# Designing a minibinder for pseudoazurin

Target, pseudoazurin: MKSRLLLVAAALLAISGSAQAANFDVLMLNKGTDGKTMGFSPSFLQIEPGDTVTFIPADKGHNAETILGMIPTDAETWKGNLNEEFTVTFTVPGLYGFKCQPHFGMGMVGLIEVGGDKSNLTGLMDVRLPAKAQARMMELFAKTSPRQ

Starting binder: MTAEERAERFFDEFHEAIERGGPEKVREVVREYRERYPEEFDDLFGGLTEEEFNGLEFLDDLLDDAEYRREQRQ

Structure prediction before any mutation:
């Protein structure tokens, strides 16, 4: 009886250890791994509440910041400085559209889906963007399918 | 003034040049920034090929950004 209880307790501790938050790196590049000029790599992420994303200035001249109107209602905006390694913690489920401010017109955008929550997708699709950014963002919206 | 503040001023001057200055003023704004802050210019645009930098696509991208910035003021 006591030895079987200890095995159950050890298994519960092992399961608890696997529930810790993860960090994901996003490179800021002059040429993305998809071959596009001025890009985040990856440009689309699916993460869980409590996870972090670190934006890494692999090339100079980039930042990462939220696009106005493209975050969940209860979420806070964020803005990294130019050339800054910058980490964001995501707690509010939903979709987060982000940009590099200097290269926004060149289409340097990304999308983060937190907790499998796409409830704000329709609202994001209504936000007007520069033409190249809009085209790339529409490609990223398509990656949130088919689970919703 | 920081590099980020200088970049924002460049984009504001570029937008103004499009509205009031025409093509020669636009080229002047780009040249003056490149000459005065060559490292910062290279940080922003050094990932472009010479052909991309001088091509219509680069100008169109800047014009699209300028239009977006104008719309945000309304």
């Amino acid at each position: 009886m006591k030895s079987r209880l200890l095995l159950v307790a050890a298994a519960l501790l092992a399961i608890s250890g696997s529930a810790q938050a993860a960090n994901f790196d996003v490179l800021m590049l002059n040429k993305g791994t998809d071959g596009k000029t001025m890009g985040f790599s990856p440009s689309f992420l699916q993460i869980e509440p409590g996870d972090t994303v670190t934006f890494i200035p692999a090339d100079k001249g980039h930042n990462a910041e939220t696009i106005l109107g493209m975050i969940p209602t209860d979420a806070e905006t964020w803005k990294g400085n130019l050339n800054e390694e910058f980490t964001v913690t995501f707690t509010v489920p939903g979709l987060y559209g982000f940009k590099c401010q200097p290269h926004f017109g060149m289409g340097m955008v990304g999308l983060i889906e937190v907790g499998g929550d796409k409830s704000n997708l329709t609202g994001l699709m209504d936000v007007r963007l520069p033409a190249k950014a809009q085209a790339r963002m529409m490609e990223l919206f398509a990656k949130t399918s088919p689970r919703q | 003034m920081t590099a980020e503040e200088r970049a924002e001023r460049f984009f504001d001057e570029f937008h103004e040049a499009i509205e009031r200055g025409g093509p020669e003023k636009v080229r002047e704004v780009v040249r003056e920034y490149r000459e005065r802050y060559p490292e910062e210019f290279d940080d922003l645009f050094g990932g472009l090929t010479e052909e991309e930098f001088n091509g219509l696509e680069f100008l169109d991208d800047l014009l699209d950004d300028a239009e977006y910035r104008r719309e945000q003021r309304q």

All structures and changes in binding described here are computed predictions, not laboratory measurements.

## The binder's periphery

Round 1. Neither F53 in binder helix 4 nor R70 in helix 5 consistently touches the target. What does F53L + R70Y do?

Result: A large predicted gain makes this the template, the design on which further mutations are made. Neither new residue makes steady contact, but binder R69 gains a hydrogen bond to the backbone of target Q101, while binder L48 leaves target M38. The benefit is probably indirect.

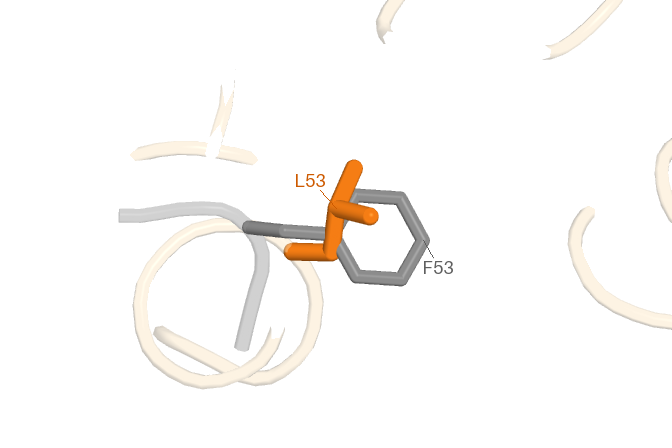
F53L has no target residue near enough to draw; close-ups show old side chains in gray, new ones in orange and target residues in blue. Dashes in these pictures mark polar contacts in a single prediction; the discussion ignores those that don't recur across predictions.

## Around target P102, M106 and K60

Round 2. Binder F11 in helix 1 rests against target P102, and G47 in a binder loop grazes target N30. How does F11L + G47R fare?

Result: It ranks far lower, with no reliable placement on the target. Leucine may cover the proline less well than an aromatic ring, or the loop may need glycine's flexibility.

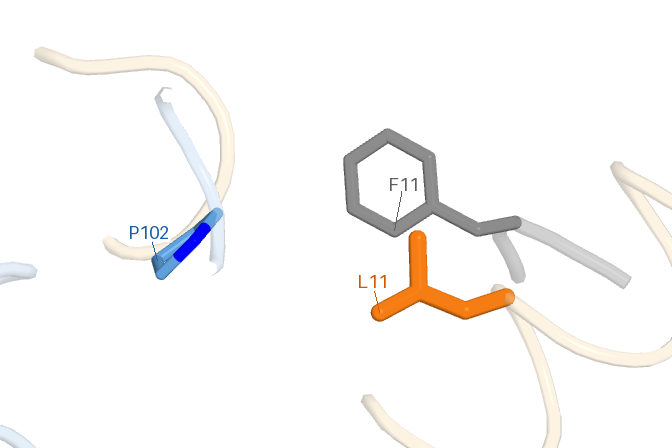
F11L beside target P102, overlaid on the template's pose.

Round 3. Binder E8 in helix 1 hydrogen-bonds to target Q101. Binder D61 in helix 5 lies against target G105, M106 and K132, forming a salt bridge with the lysine. What follows from E8T + D61Q?

Result: Computed binding goes down sharply, and the docking is uncertain. Glutamine cannot keep the salt bridge, and threonine may be too short to reach Q101.

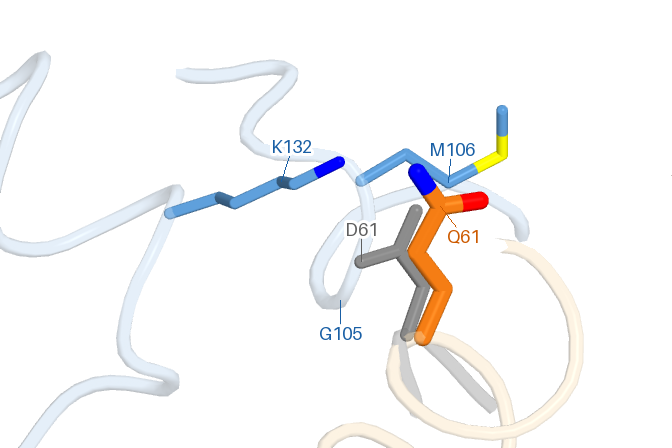
D61Q with target G105, M106 and K132.

Round 4. Binder D43 in helix 3 sits against target K60. What happens with D43A?

Result: The design is expected to be a much weaker binder and finds no clear position. Losing a negative charge near the lysine may matter, at least in this template.

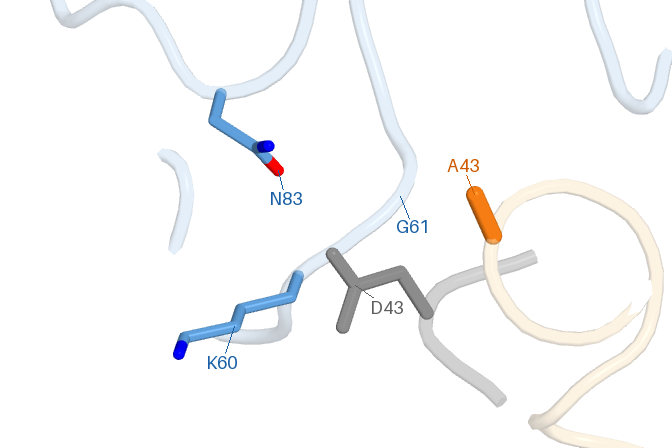
D43A with target K60, G61 and N83.

Round 5. Binder F45 in helix 3 touches target M106, while binder E57 in helix 5 forms a salt bridge with target K132. How does F45N + E57M compare?

Result: The predicted loss is large, and the complex is poorly defined. A hydrophobic contact and a charge pair are removed together, so either could be responsible.

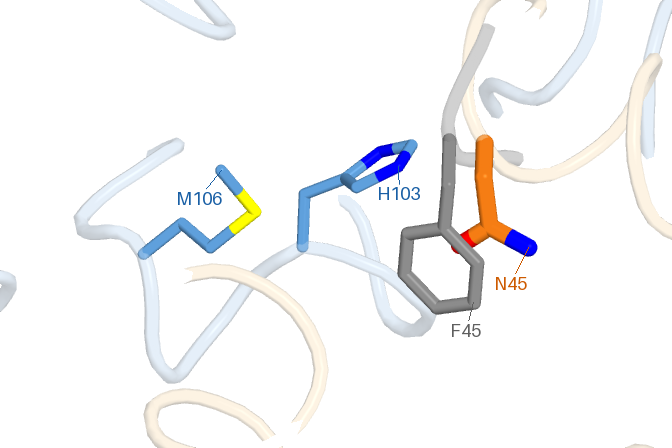
F45N near target H103 and M106.

Round 6. Y37, in a binder loop, has no lasting target contact, and binder D43 still meets target K60. What about Y37H + D43A?

Result: The pair ranks higher and becomes the template. H37 makes no steady contact, and A43 only brushes target K60 and G61. Binder A3 now meets target L82 and binder L48 meets target M38 and M106, while binder L44 leaves target G61. Only Y37H separates this from round 4, so it makes the difference alongside A43, perhaps by reshaping the loop.

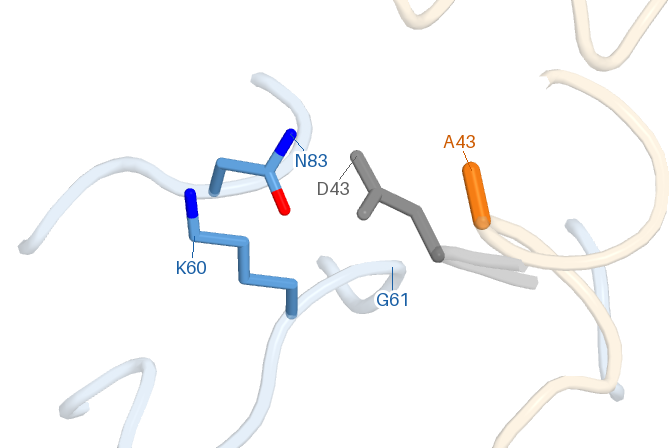
D43A beside target K60, G61 and N83.

## Target K132 and the K31 edge

Round 7. Binder D61 contacts target G105 and M106 and pairs with the charge of K132. What does D61A do?

Result: It is predicted to bind worse. A61 still touches M106 and K132 but loses G105 and the salt bridge, suggesting that the acidic group contributes.

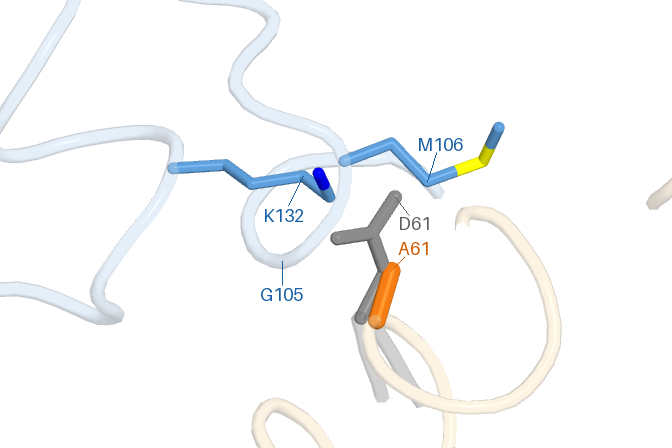
D61A with target G105, M106 and K132.

Round 8. Binder G47 skims target N30. Binder E52 in helix 4 makes a salt bridge to target K31 and a hydrogen bond to target T37. Where does G47T + E52R rank?

Result: Far lower, without a dependable binding mode. Arginine may repel K31, or branched threonine may strain the loop.

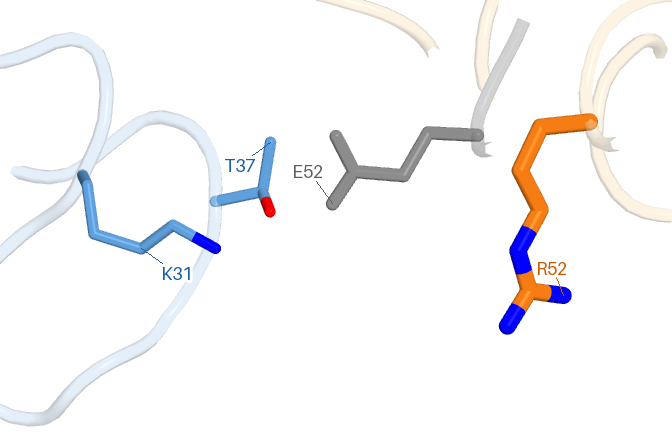
E52R near target K31 and T37, overlaid on the template's pose.

Round 9. Binder F45 lies against target H103 and M106, and binder D61 pairs with target K132. What is the effect of F45E + D61Q?

Result: Computed binding drops steeply, leaving the binder's position unresolved. Burying a charge beside methionine could be costly, as could losing the salt bridge.

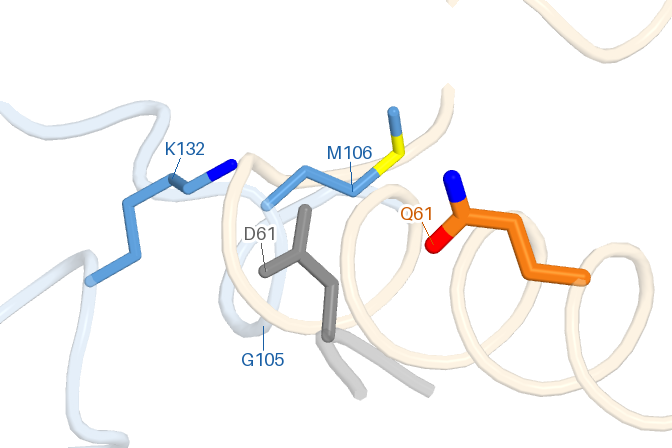
D61Q with target G105, M106 and K132, overlaid on the template's pose.

## Target Q101 to H103

Round 10. Binder L44 in helix 3 nestles against target P102, and its backbone hydrogen-bonds to target H103. How does L44I fare?

Result: Predicted binding is about the same, and the template keeps leucine. I44 loses the P102 contact but retains the hydrogen bond, which may matter more.

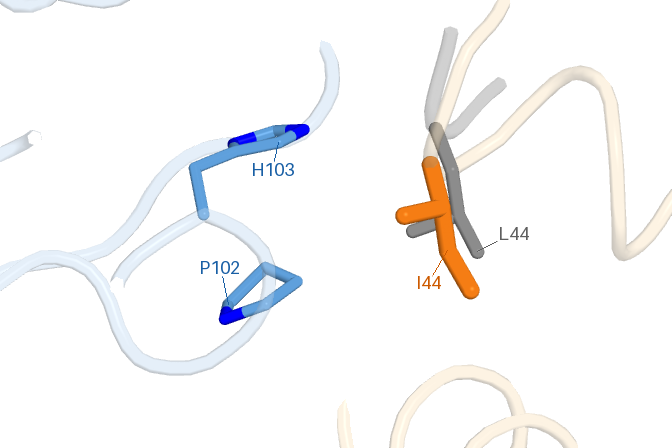
L44I with target P102 and H103.

Round 11. In binder helix 5, D64 lightly touches target P130 and A131, and R69 just reaches target Q101. What comes of D64E + R69Y?

Result: A large predicted loss, with no trustworthy docking. Such faint contacts do not readily explain it.

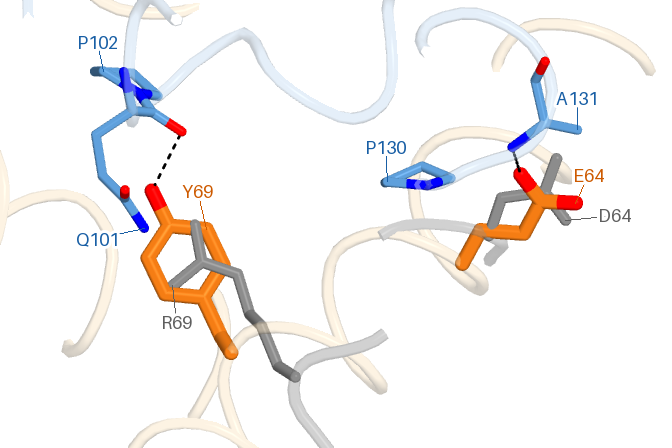
D64E + R69Y with target Q101, P102, P130 and A131.

Round 12. Binder L44 meets target P102 and bonds through its backbone to target H103. What does L44P do?

Result: It is predicted to bind much worse and cannot be placed reliably. Unlike leucine and isoleucine, proline lacks an amide hydrogen and disrupts helices, so it probably disturbs the backbone bond.

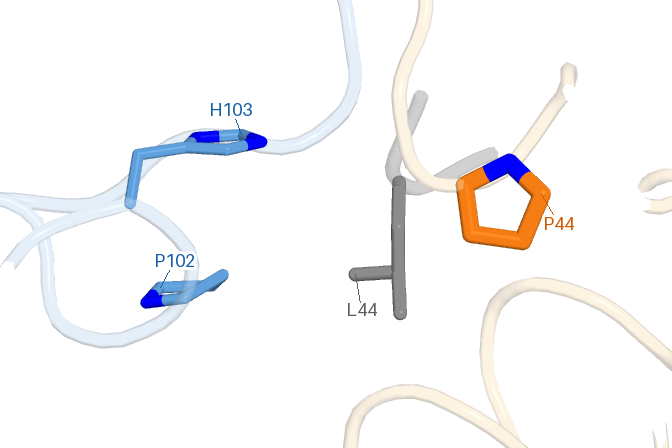
L44P with target P102 and H103.

## The flanks at target L82 and P130

Round 13. Binder E4 in helix 1 leans on target L82, while binder E52 engages target K31 and T37. How does E4K + E52D compare?

Result: It ranks far lower. Binder K4 only grazes target K79, and D52 has no steady partner. Like charges may repel at the first site, and aspartate may fall short at the second.

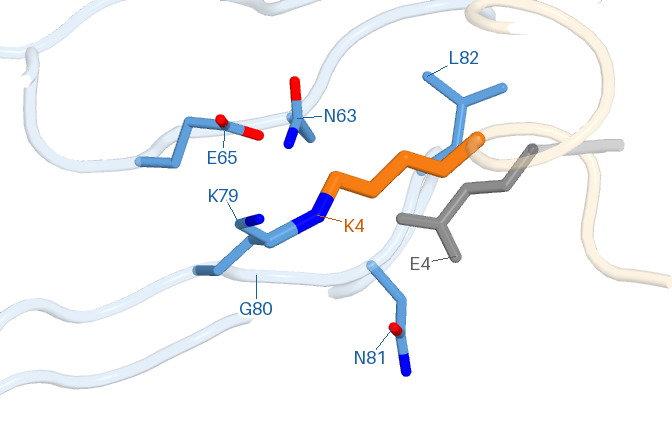
E4K amid target residues including K79, N81 and L82.

Round 14. With binder E4 against target L82 and binder R69 brushing target Q101, what happens with E4K + R69S?

Result: A much weaker binder is expected, its orientation unclear. A second loss involving E4K casts suspicion on that charge reversal, although it is never tested alone.

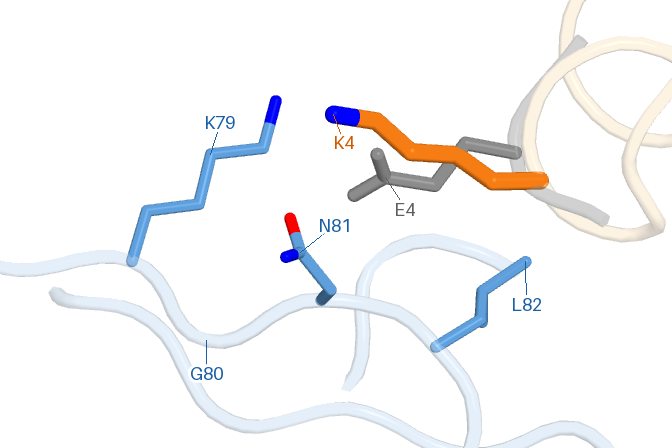
E4K with target K79, G80, N81 and L82.

Round 15. Binder E57 pairs with target K132, and binder Y68 in helix 5 covers target F104, L129 and P130. What about E57M + Y68L?

Result: Computed binding goes far down, and no convincing complex emerges. Leucine may not span the hydrophobic patch as tyrosine does, and methionine cannot form the salt bridge.

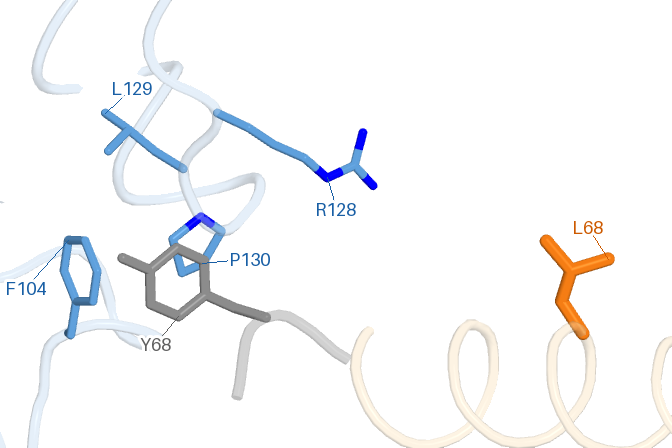
Y68L with target F104, R128, L129 and P130, overlaid on the template's pose.

## Binder helices 1 to 3

Round 16. Binder V29 in helix 2 has no regular contact with the target. What does V29I change?

Result: It brings a large predicted gain and becomes the template. I29 makes no steady contact either, but binder E8 gains packing and a hydrogen bond with target Q101. Binder A3, L48 and E52 lose their respective contacts with target L82, M38 and T37. The larger side chain may subtly reposition the helices.

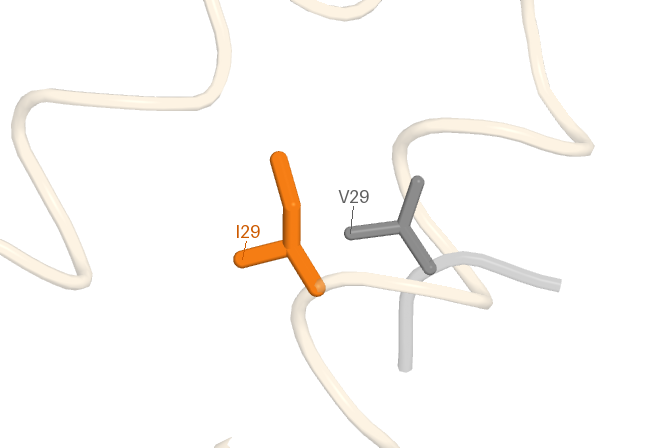
V29I, with no target residue close enough to show.

Round 17. Binder E8 hydrogen-bonds to target Q101, and binder L44 engages target P102 and H103. How does E8K + L44Q fare?

Result: It ranks far lower, with its placement in doubt. Lysine may disrupt the Q101 bond, and polar glutamine may suit the surface at P102 poorly.

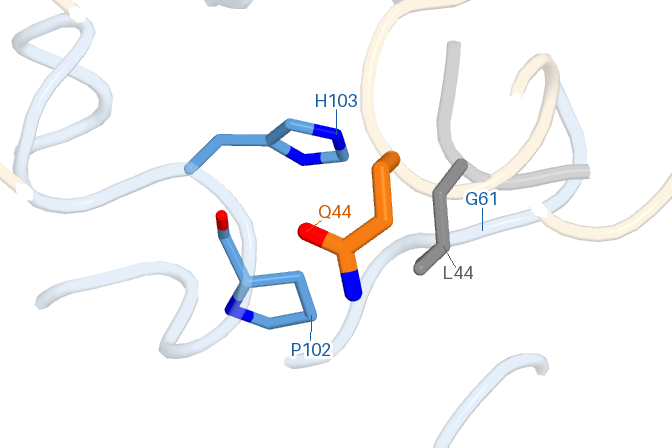
L44Q with target G61, P102 and H103.

## What the target favors

The best design comes from round 16, carries V29I + Y37H + D43A + F53L + R70Y, and is predicted to bind far better than the start.

Final binder: MTAEERAERFFDEFHEAIERGGPEKVREIVREYRERHPEEFDALFGGLTEEELNGLEFLDDLLDDAEYRYEQRQ

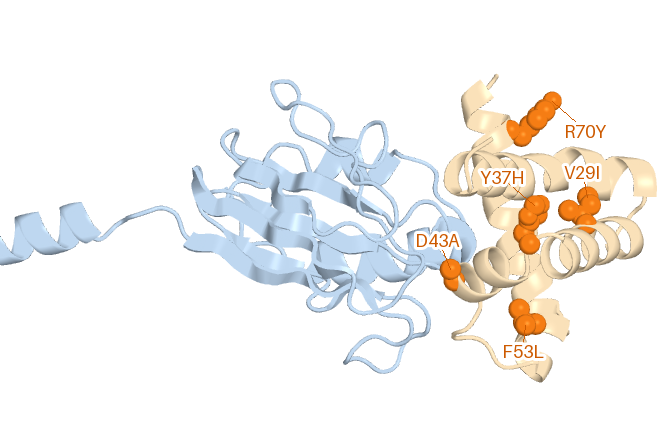
The final complex, with the target pale blue, the binder pale orange and mutated side chains as orange spheres.

The predictions favor hydrophobic and aromatic side chains over the target's nonpolar surface: binder F11 and L44 on P102, L48 on M106, and Y68 on F104 and P130. Position 44 also needs a backbone able to bond to target H103, and it accepts isoleucine.

Acidic binder residues complete the interface. E57 and D61 pair with target K132, E4 with target K79 and E71 with target R128, while E8 hydrogen-bonds to target Q101. Of these, only D61 is tested alone.

The predictions argue against proline at 44 and alanine at 61. Less certainly, since the mutations come in pairs, they disfavor positive charges at 4, 8 and 52, replacing G47 or R69, and removing the rings at 11, 45 and 68. They favor preserving the main contacts while exploring outside them, since every predicted gain involves a position with no steady target contact.